# Designing an antibody against an Actinomycetes metallopeptidase

Our target was a metallopeptidase family protein from Actinomycetes: MIEVSDERFEELVELAFDQVPQQFLDHMRNVVLLIEDFNPDSPYILGLYHGVALTERTFNHGGLPDSITIYKGALQNYCNSEEQLVEQVRVTVLHEIGHYFGLGEEDLHRLGYA

We began with this antibody Fv, its heavy and light chains each numbered sequentially: VH: QVQLQESGPGLVKPSETLSLTCTVSGFLSRRHMQHWVRQAPGKGLEWLGVIVPDDFDIYNTPFTSRLTISVDTSKNQFSLKLSSVTAADTAVYYCARELSRSLYHWGQGTLVTVSS VL: EIVLTQSPDFQSVTPKEKVTITCRASQSIDNRRHWYQQKPDQSPKLLIKHANSLRSGIPSRFSGSGSGTDFTLTINSLEAEDAATYYCQQNLGIRLTFGQGTKLEIK

This is the structural model for those sequences.
Amino acid sequence: MIEVSDERFEELVELAFDQVPQQFLDHMRNVVLLIEDFNPDSPYILGLYHGVALTERTFNHGGLPDSITIYKGALQNYCNSEEQLVEQVRVTVLHEIGHYFGLGEEDLHRLGYA
Amino acid sequence: QVQLQESGPGLVKPSETLSLTCTVSGFLSRRHMQHWVRQAPGKGLEWLGVIVPDDFDIYNTPFTSRLTISVDTSKNQFSLKLSSVTAADTAVYYCARELSRSLYHWGQGTLVTVSS
Amino acid sequence: EIVLTQSPDFQSVTPKEKVTITCRASQSIDNRRHWYQQKPDQSPKLLIKHANSLRSGIPSRFSGSGSGTDFTLTINSLEAEDAATYYCQQNLGIRLTFGQGTKLEIK
Repeated sequence: MIEVSDERFEELVELAFDQVPQQFLDHMRNVVLLIEDFNPDSPYILGLYHGVALTERTFNHGGLPDSITIYKGALQNYCNSEEQLVEQVRVTVLHEIGHYFGLGEEDLHRLGYA
Repeated sequence: QVQLQESGPGLVKPSETLSLTCTVSGFLSRRHMQHWVRQAPGKGLEWLGVIVPDDFDIYNTPFTSRLTISVDTSKNQFSLKLSSVTAADTAVYYCARELSRSLYHWGQGTLVTVSS
Repeated sequence: EIVLTQSPDFQSVTPKEKVTITCRASQSIDNRRHWYQQKPDQSPKLLIKHANSLRSGIPSRFSGSGSGTDFTLTINSLEAEDAATYYCQQNLGIRLTFGQGTKLEIK
């Protein structure tokens, strides 16, 4: 278990995004980043790609964004040093970006992001 | 560490365009939701709109005809233009960045007075 | 549009008292409800995110609770430095709304 401030954790997530190849960033649309402590269904979930329900779209179909959520509490519990946390945040961010592009768990395991 | 700073003219004449820039120290990407919020003297907070660079921009309904929010990621800046201003647009203008669906990072604010 | 109504608009309080501020939404919302503190001539500061999660560095005397349409901010054992205006905010979708504010003054 390792604890960091909210500001430090955001910084780690931003560093992970810096490592995403630009060609993926250039093709990402309608996606926002969220940071939460824990997923309400499981304290072990490290990240989640999630779409927003259509009934919440009160505007045009350019629409509400999908989200990638990174779970700070779960990641802090999973790791035992800040060095481990940096690497695990990076893996988690890249894993959820894979889901945005339609990769399944099998593909993510094959690419080393699971 | 993310820091935001508003800049622009403090005085704007009625009917002209109010133009402000928010400079972000630190990382600014196409995945960050960037907001503008204003506060008239003695009044509450009023959300103006949000932009995700090169993706979408959404404005509060009263402002849809007058407001443009834009971004220049190469300069880590995003901007607000509000056309056809009146005295009712006199306010402190804040830029803010969303984290976890809350406005986590705020600029210090800049007062814009609309007066002839 | 989701309207947030805070209560009270103003309260004069004595240090060490417990203070409760309520925020009522015009329709049911989930935990995407947040609280901000704004001291005179300063920018708003996030206190509580997602109804009940304290921002890192915020004193434990602040807490949030509630569900559905009614949410509360509680300050246990008020300090003089807590004199400020407090805002609730929701973002069930992308659009944000703020409550009208609650001003706390210290006697």

Every structure here was modeled, and every binding outcome was predicted from those models rather than measured.

## The binding loops and nearby framework

The first variant, light Gly93His in CDR-L3, was predicted to weaken binding. It put a ring where there had been no side chain, but neither it nor the starting design could be placed reliably on the target, so contacts could not tell us why.

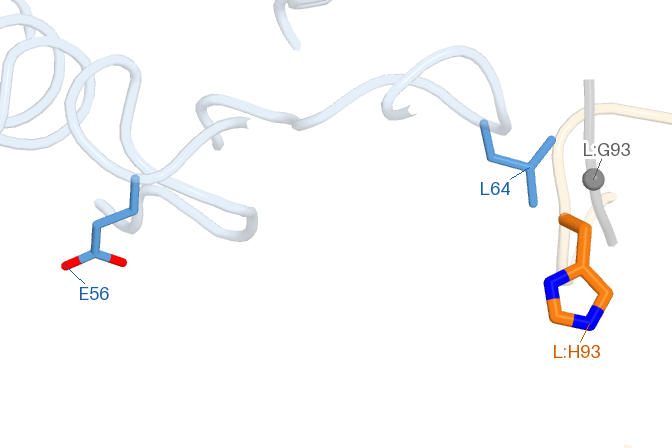
Light Gly93His with target Glu56 and Leu64, the old residue in gray, the new in orange and the target in blue. In every panel, a dashed line is a polar contact in that particular model; the text counts only contacts that most of the models share.

Heavy Asp55Leu, in CDR-H2, was disfavored by the calculation. An acid became a hydrophobe of similar size, and the antibody's placement stayed uncertain.

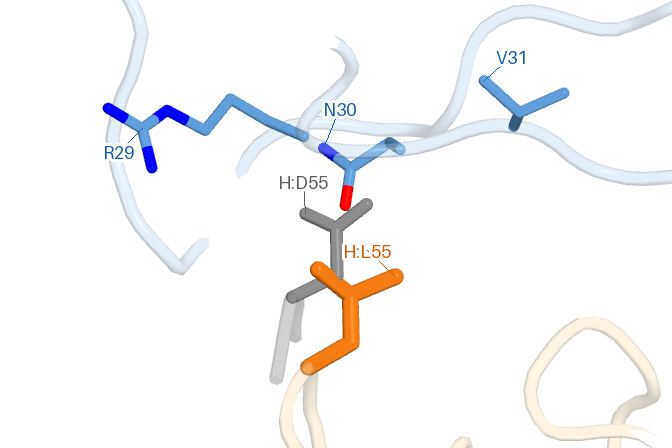
Heavy Asp55Leu with target Arg29, Asn30 and Val31.

In CDR-L2, light Ser53Gly + Arg55Ser was predicted to weaken binding. Both side chains shrank and a positive charge went, again with no dependable complex to interpret.

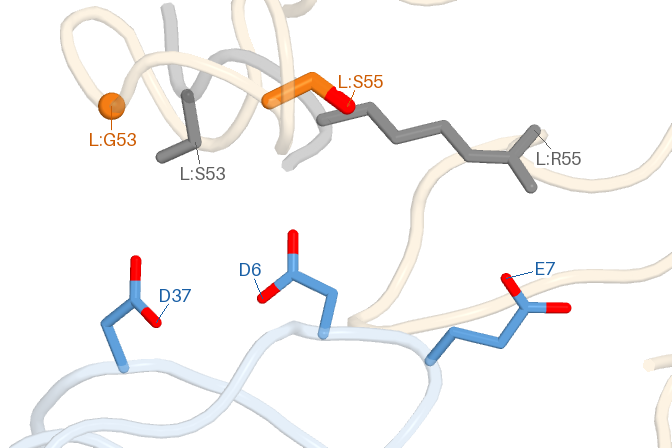
Light Ser53Gly + Arg55Ser with target Asp6, Glu7 and Asp37.

Next came heavy Arg30Lys + Arg97Leu, which the calculation disfavored. It kept a charge in CDR-H1 and removed one from CDR-H3, leaving the binding mode unresolved.

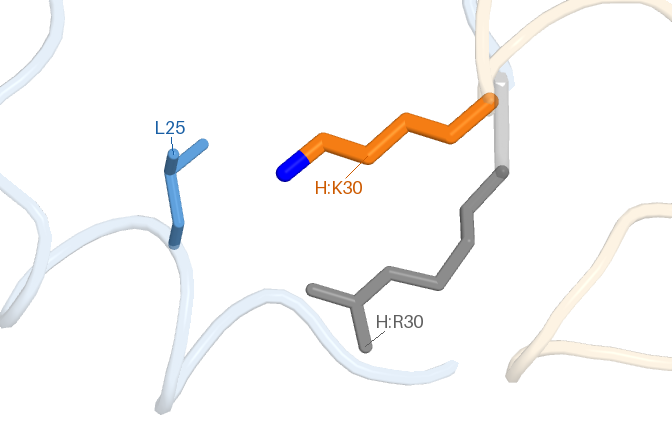
Heavy Arg30Lys with target Leu25, the old binder laid onto the new pose.

Light Lys49Asn, in the framework beside CDR-L2, was predicted to weaken binding. A long, positive side chain became a short amide, with no trustworthy contacts for either.

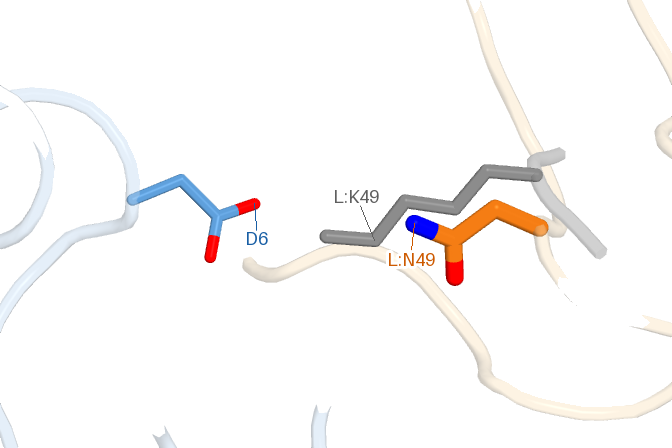
Light Lys49Asn with target Asp6.

Heavy Met33Leu + Tyr104Leu together with light Arg32Tyr + Arg95Ile was disfavored. These mutations touched the first and third loops of both chains without settling where the antibody sat.

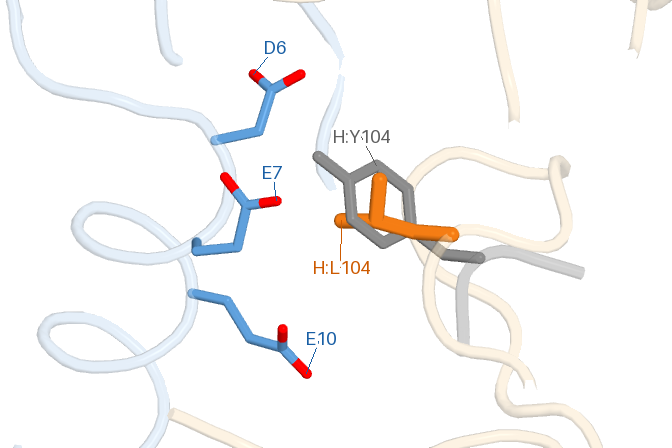
Heavy Tyr104Leu with target Asp6, Glu7 and Glu10.

## The heavy-chain loops

Heavy His105Glu, which added an acid to CDR-H3, was predicted to weaken binding. Its placement was also too doubtful to explain the result, and the starting design remained the running best.

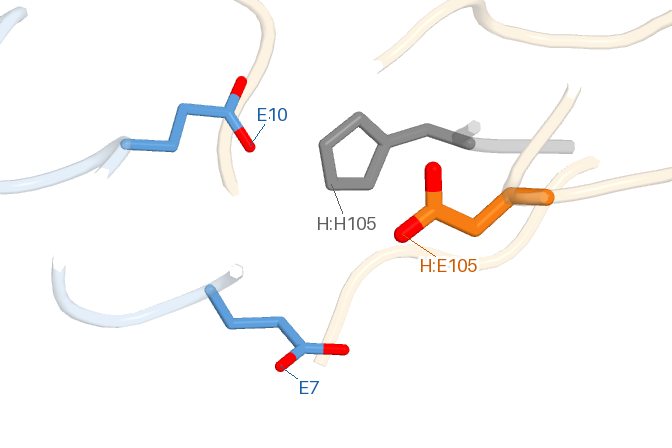
Heavy His105Glu with target Glu7 and Glu10.

Heavy His32Arg + Ser100Tyr was predicted to strengthen binding greatly and became the running best. Now we had a complex we could read. In CDR-H1, heavy Arg32 formed salt bridges with Glu10 and Glu14 on a target helix and rested against target Leu33. In CDR-H3, heavy Tyr100 hydrogen-bonded to target Asp6, packed against Asp6, Ile35 and Glu36, and paired its backbone with that of target Ile35.

The chemistry made sense: arginine can span acids one helical turn apart, and tyrosine offers both a broad ring and a hydrogen-bond donor. Since the mutations arrived together, neither could take the credit alone.

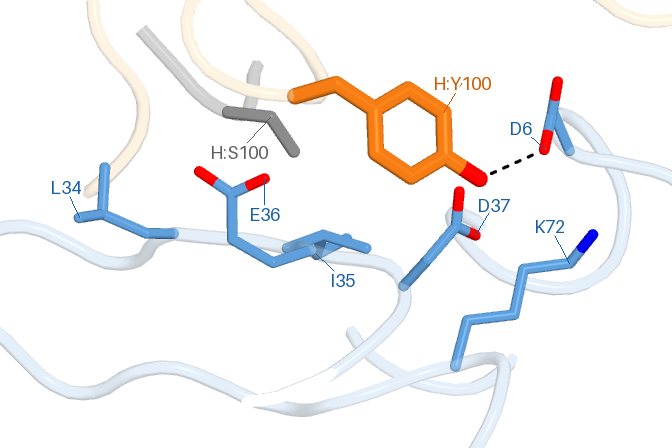
Heavy Ser100Tyr with target Asp6, Ile35, Glu36 and their neighbors.

On that background, heavy Ser29His + Asp55Tyr + Leu99Val + Arg101Tyr was strongly disfavored. Previously, heavy Ser29 had hydrogen-bonded to target Glu14, and heavy Asp55 to the target backbone at Asn30 and Val31. Heavy Leu99 had lain against target Glu10 and Ile35, and heavy Arg101 against target Leu34. With all four replaced, the antibody no longer had a reliable placement. Perhaps too many supports changed at once, but no single one could be blamed.

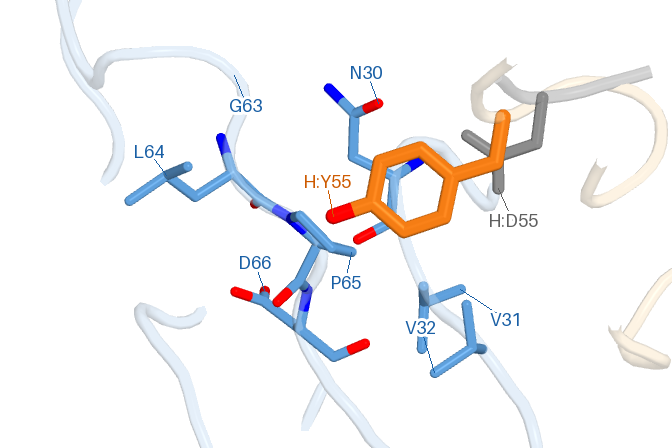
Heavy Asp55Tyr with target Asn30 to Val32 and Gly63 to Asp66, the variant laid onto the earlier design's pose.

Heavy Arg32Leu, on its own, was predicted to weaken binding sharply. Leucine still touched target Leu33, but the salt bridges to Glu10 and Glu14 vanished and the antibody shifted. New packing elsewhere, including heavy Met33 on target Val32, did not compensate. This suggested that position 32 needed arginine's charge and reach, beyond mere hydrophobic contact.

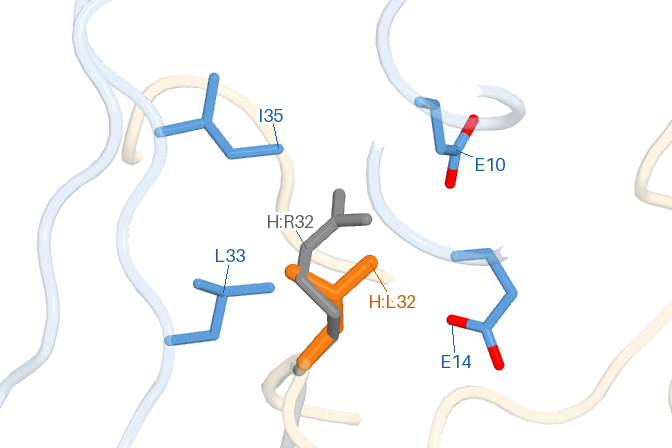
Heavy Arg32Leu with target Glu10, Glu14, Leu33 and Ile35.

Nearby, heavy Ser29Asp was disfavored by the calculation. Serine had hydrogen-bonded to target Glu14, whereas aspartate only grazed target Phe17 and Leu33. A negative charge was probably unwelcome beside that acidic helix. Heavy Arg31 and Asp55 also lost hydrogen bonds to the target backbone, although light Arg55 gained a salt bridge with target Glu7.

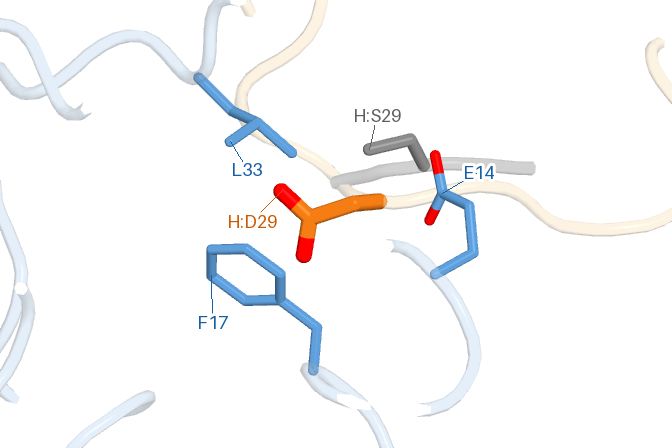
Heavy Ser29Asp with target Glu14, Phe17 and Leu33.

In the same loop, heavy Arg31Phe was predicted to strengthen binding and joined the running best. Arginine had hydrogen-bonded to the backbone of target Leu25 and Met28, but its charge sat close to target Arg29. Phenylalanine nestled against target Phe17, Leu25 and Met28 while keeping the backbone pairing with target Leu33. The likely benefit was a nonpolar ring on a nonpolar patch, with less repulsion.

The neighbors adjusted too. Heavy Arg30 took up a hydrogen bond to the backbone of target Leu25, and target Glu14 traded its bond to heavy Ser29 for a salt bridge with heavy Arg97.

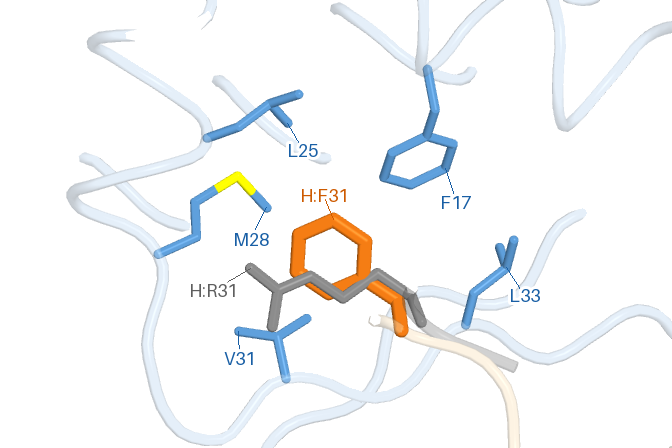
Heavy Arg31Phe with target Phe17, Leu25, Met28, Val31 and Leu33.

Then came heavy Phe31His + Asp55Gly + Phe56Trp + Glu98Lys, which the calculation strongly disfavored. Heavy His31 gained a hydrogen bond to the backbone of target Val31 but lost the packing on Leu25. Heavy Gly55 gave up aspartate's bond to Val31 and scarcely reached target Asn30. Heavy Trp56 added contact with target Leu64, while position 98 made no lasting contact before or after. Heavy Arg97 also lost its salt bridge with target Glu10. The more polar ring and the missing aspartate were plausible costs, though neither was tested alone.

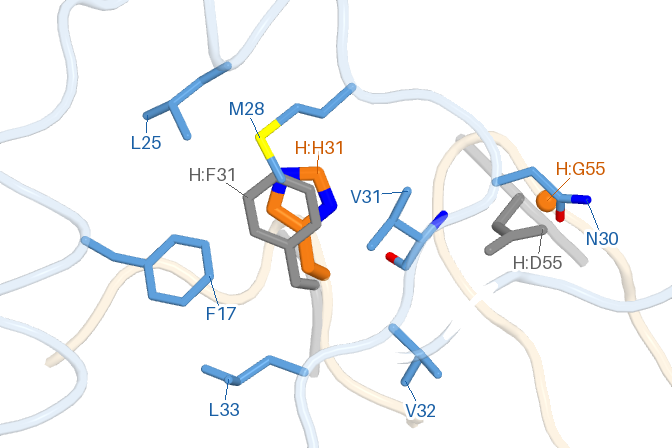
Heavy Phe31His + Asp55Gly with target Phe17, Leu25, Met28 and Asn30 to Leu33.

## The heavy and light loops together

Heavy Met33Leu + Pro53Asn + Phe56Trp with light Ile94Tyr was favored, and all four mutations entered the running best. Heavy Leu33 lay against target Val32, as methionine had. Heavy Asn53 hydrogen-bonded to the backbone of target Met28, where proline had made no consistent contact. Heavy Trp56 kept the packing on target Pro65 and added a hydrogen bond to the backbone of Gly63, something phenylalanine's ring cannot offer. Light Tyr94 reached target Leu64 and Pro65, which isoleucine had not engaged.

Broader coverage of the target's loops probably helped. But Trp56 had also appeared in the previous, disfavored variant, and the gain belonged to the combination.

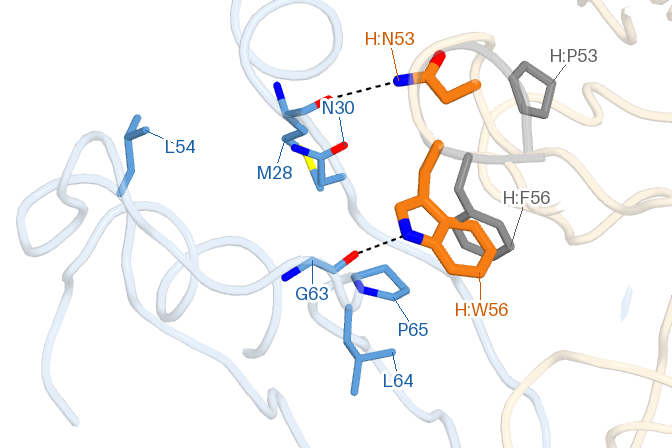
Heavy Pro53Asn + Phe56Trp with target Met28, Asn30, Leu54 and Gly63 to Pro65.

Light His50Tyr, in CDR-L2, left predicted binding essentially unchanged. Both side chains hydrogen-bonded to target Glu36, and tyrosine's extra packing on that residue apparently added little. Histidine stayed.

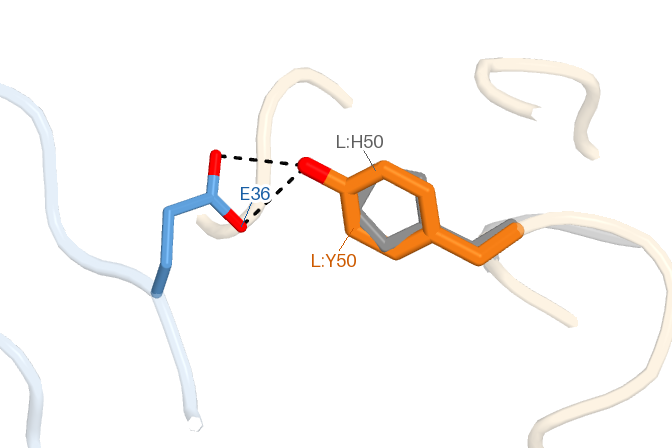
Light His50Tyr with target Glu36.

Heavy Phe31Met + Val52Tyr + Tyr100Glu with light His50Asn was predicted to weaken binding. Heavy Met31 touched target Leu33 but lost the backbone pairing and phenylalanine's hydrophobic patch. Heavy Glu100 lost tyrosine's hydrogen bonds and brought a negative charge near target Asp6 and Asp37. Light Asn50 let go of target Glu36 and only brushed Asp37.

There were gains: heavy Tyr52 hydrogen-bonded to the target backbone at Val31 and Leu33, and light Arg32 and Lys49 found salt bridges with target Glu36 and Asp6, respectively. Lost packing and charge repulsion seemed to outweigh them, though the individual effects could not be separated.

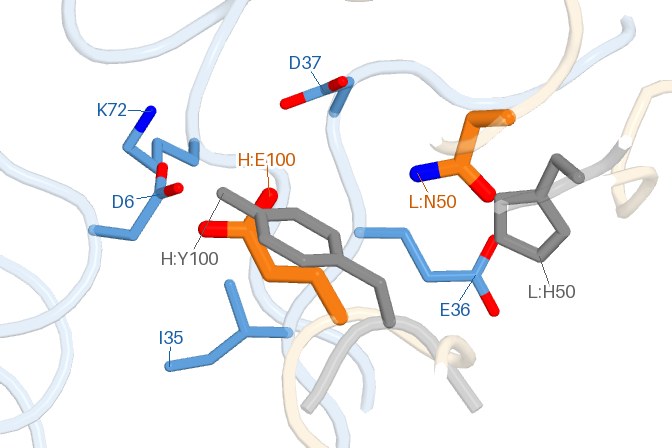
Heavy Tyr100Glu + light His50Asn with target Asp6, Ile35, Glu36, Asp37 and Lys72.

## The whole interface

The overall best design carried heavy Arg31Phe + His32Arg + Met33Leu + Pro53Asn + Phe56Trp + Ser100Tyr and light Ile94Tyr. Its interface was modeled with confidence, and it was predicted to bind far better than the start.

Its sequence was: VH: QVQLQESGPGLVKPSETLSLTCTVSGFLSRFRLQHWVRQAPGKGLEWLGVIVNDDWDIYNTPFTSRLTISVDTSKNQFSLKLSSVTAADTAVYYCARELYRSLYHWGQGTLVTVSS VL: EIVLTQSPDFQSVTPKEKVTITCRASQSIDNRRHWYQQKPDQSPKLLIKHANSLRSGIPSRFSGSGSGTDFTLTINSLEAEDAATYYCQQNLGYRLTFGQGTKLEIK

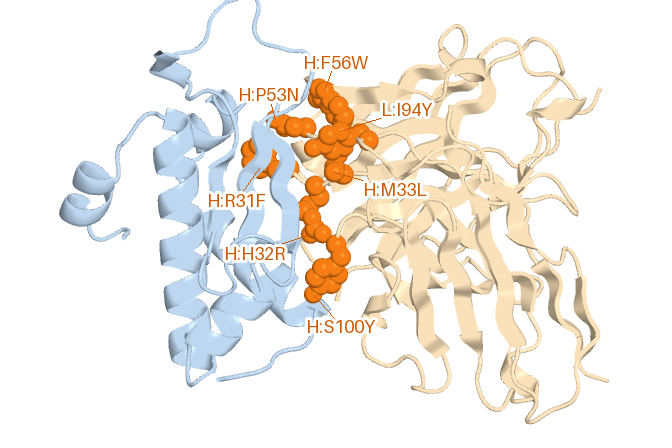
The whole final complex, with the target pale blue, the binder pale orange and the side chains that differ from the start as orange spheres.

So what did this target want? The predictions favored positive charge facing its acidic helix, especially arginine at heavy 32 against Glu10 and Glu14, accompanied by heavy Arg97. Next door, they favored a nonpolar aromatic ring at heavy 31, against target Phe17, Leu25 and Met28. Single mutations supported the choices at both 31 and 32.

On the evidence of combined mutations, they also favored tyrosine at heavy 100, which reached target Asp6 and, like heavy Phe31, paired its backbone with the target strand. Around this core, the preferred design had a small amide at heavy 53 for the backbone of target Met28, and large aromatics at heavy 56 and light 94 for the target's Gly63 to Pro65 loop. Light 50 accepted either histidine or tyrosine as a partner for target Glu36.

The predictions went against removing the charge at heavy 32, against variants that put acids beside the target's own at heavy 29 or 100, and against those that gave up the phenylalanine packing at heavy 31, even when new contacts appeared elsewhere.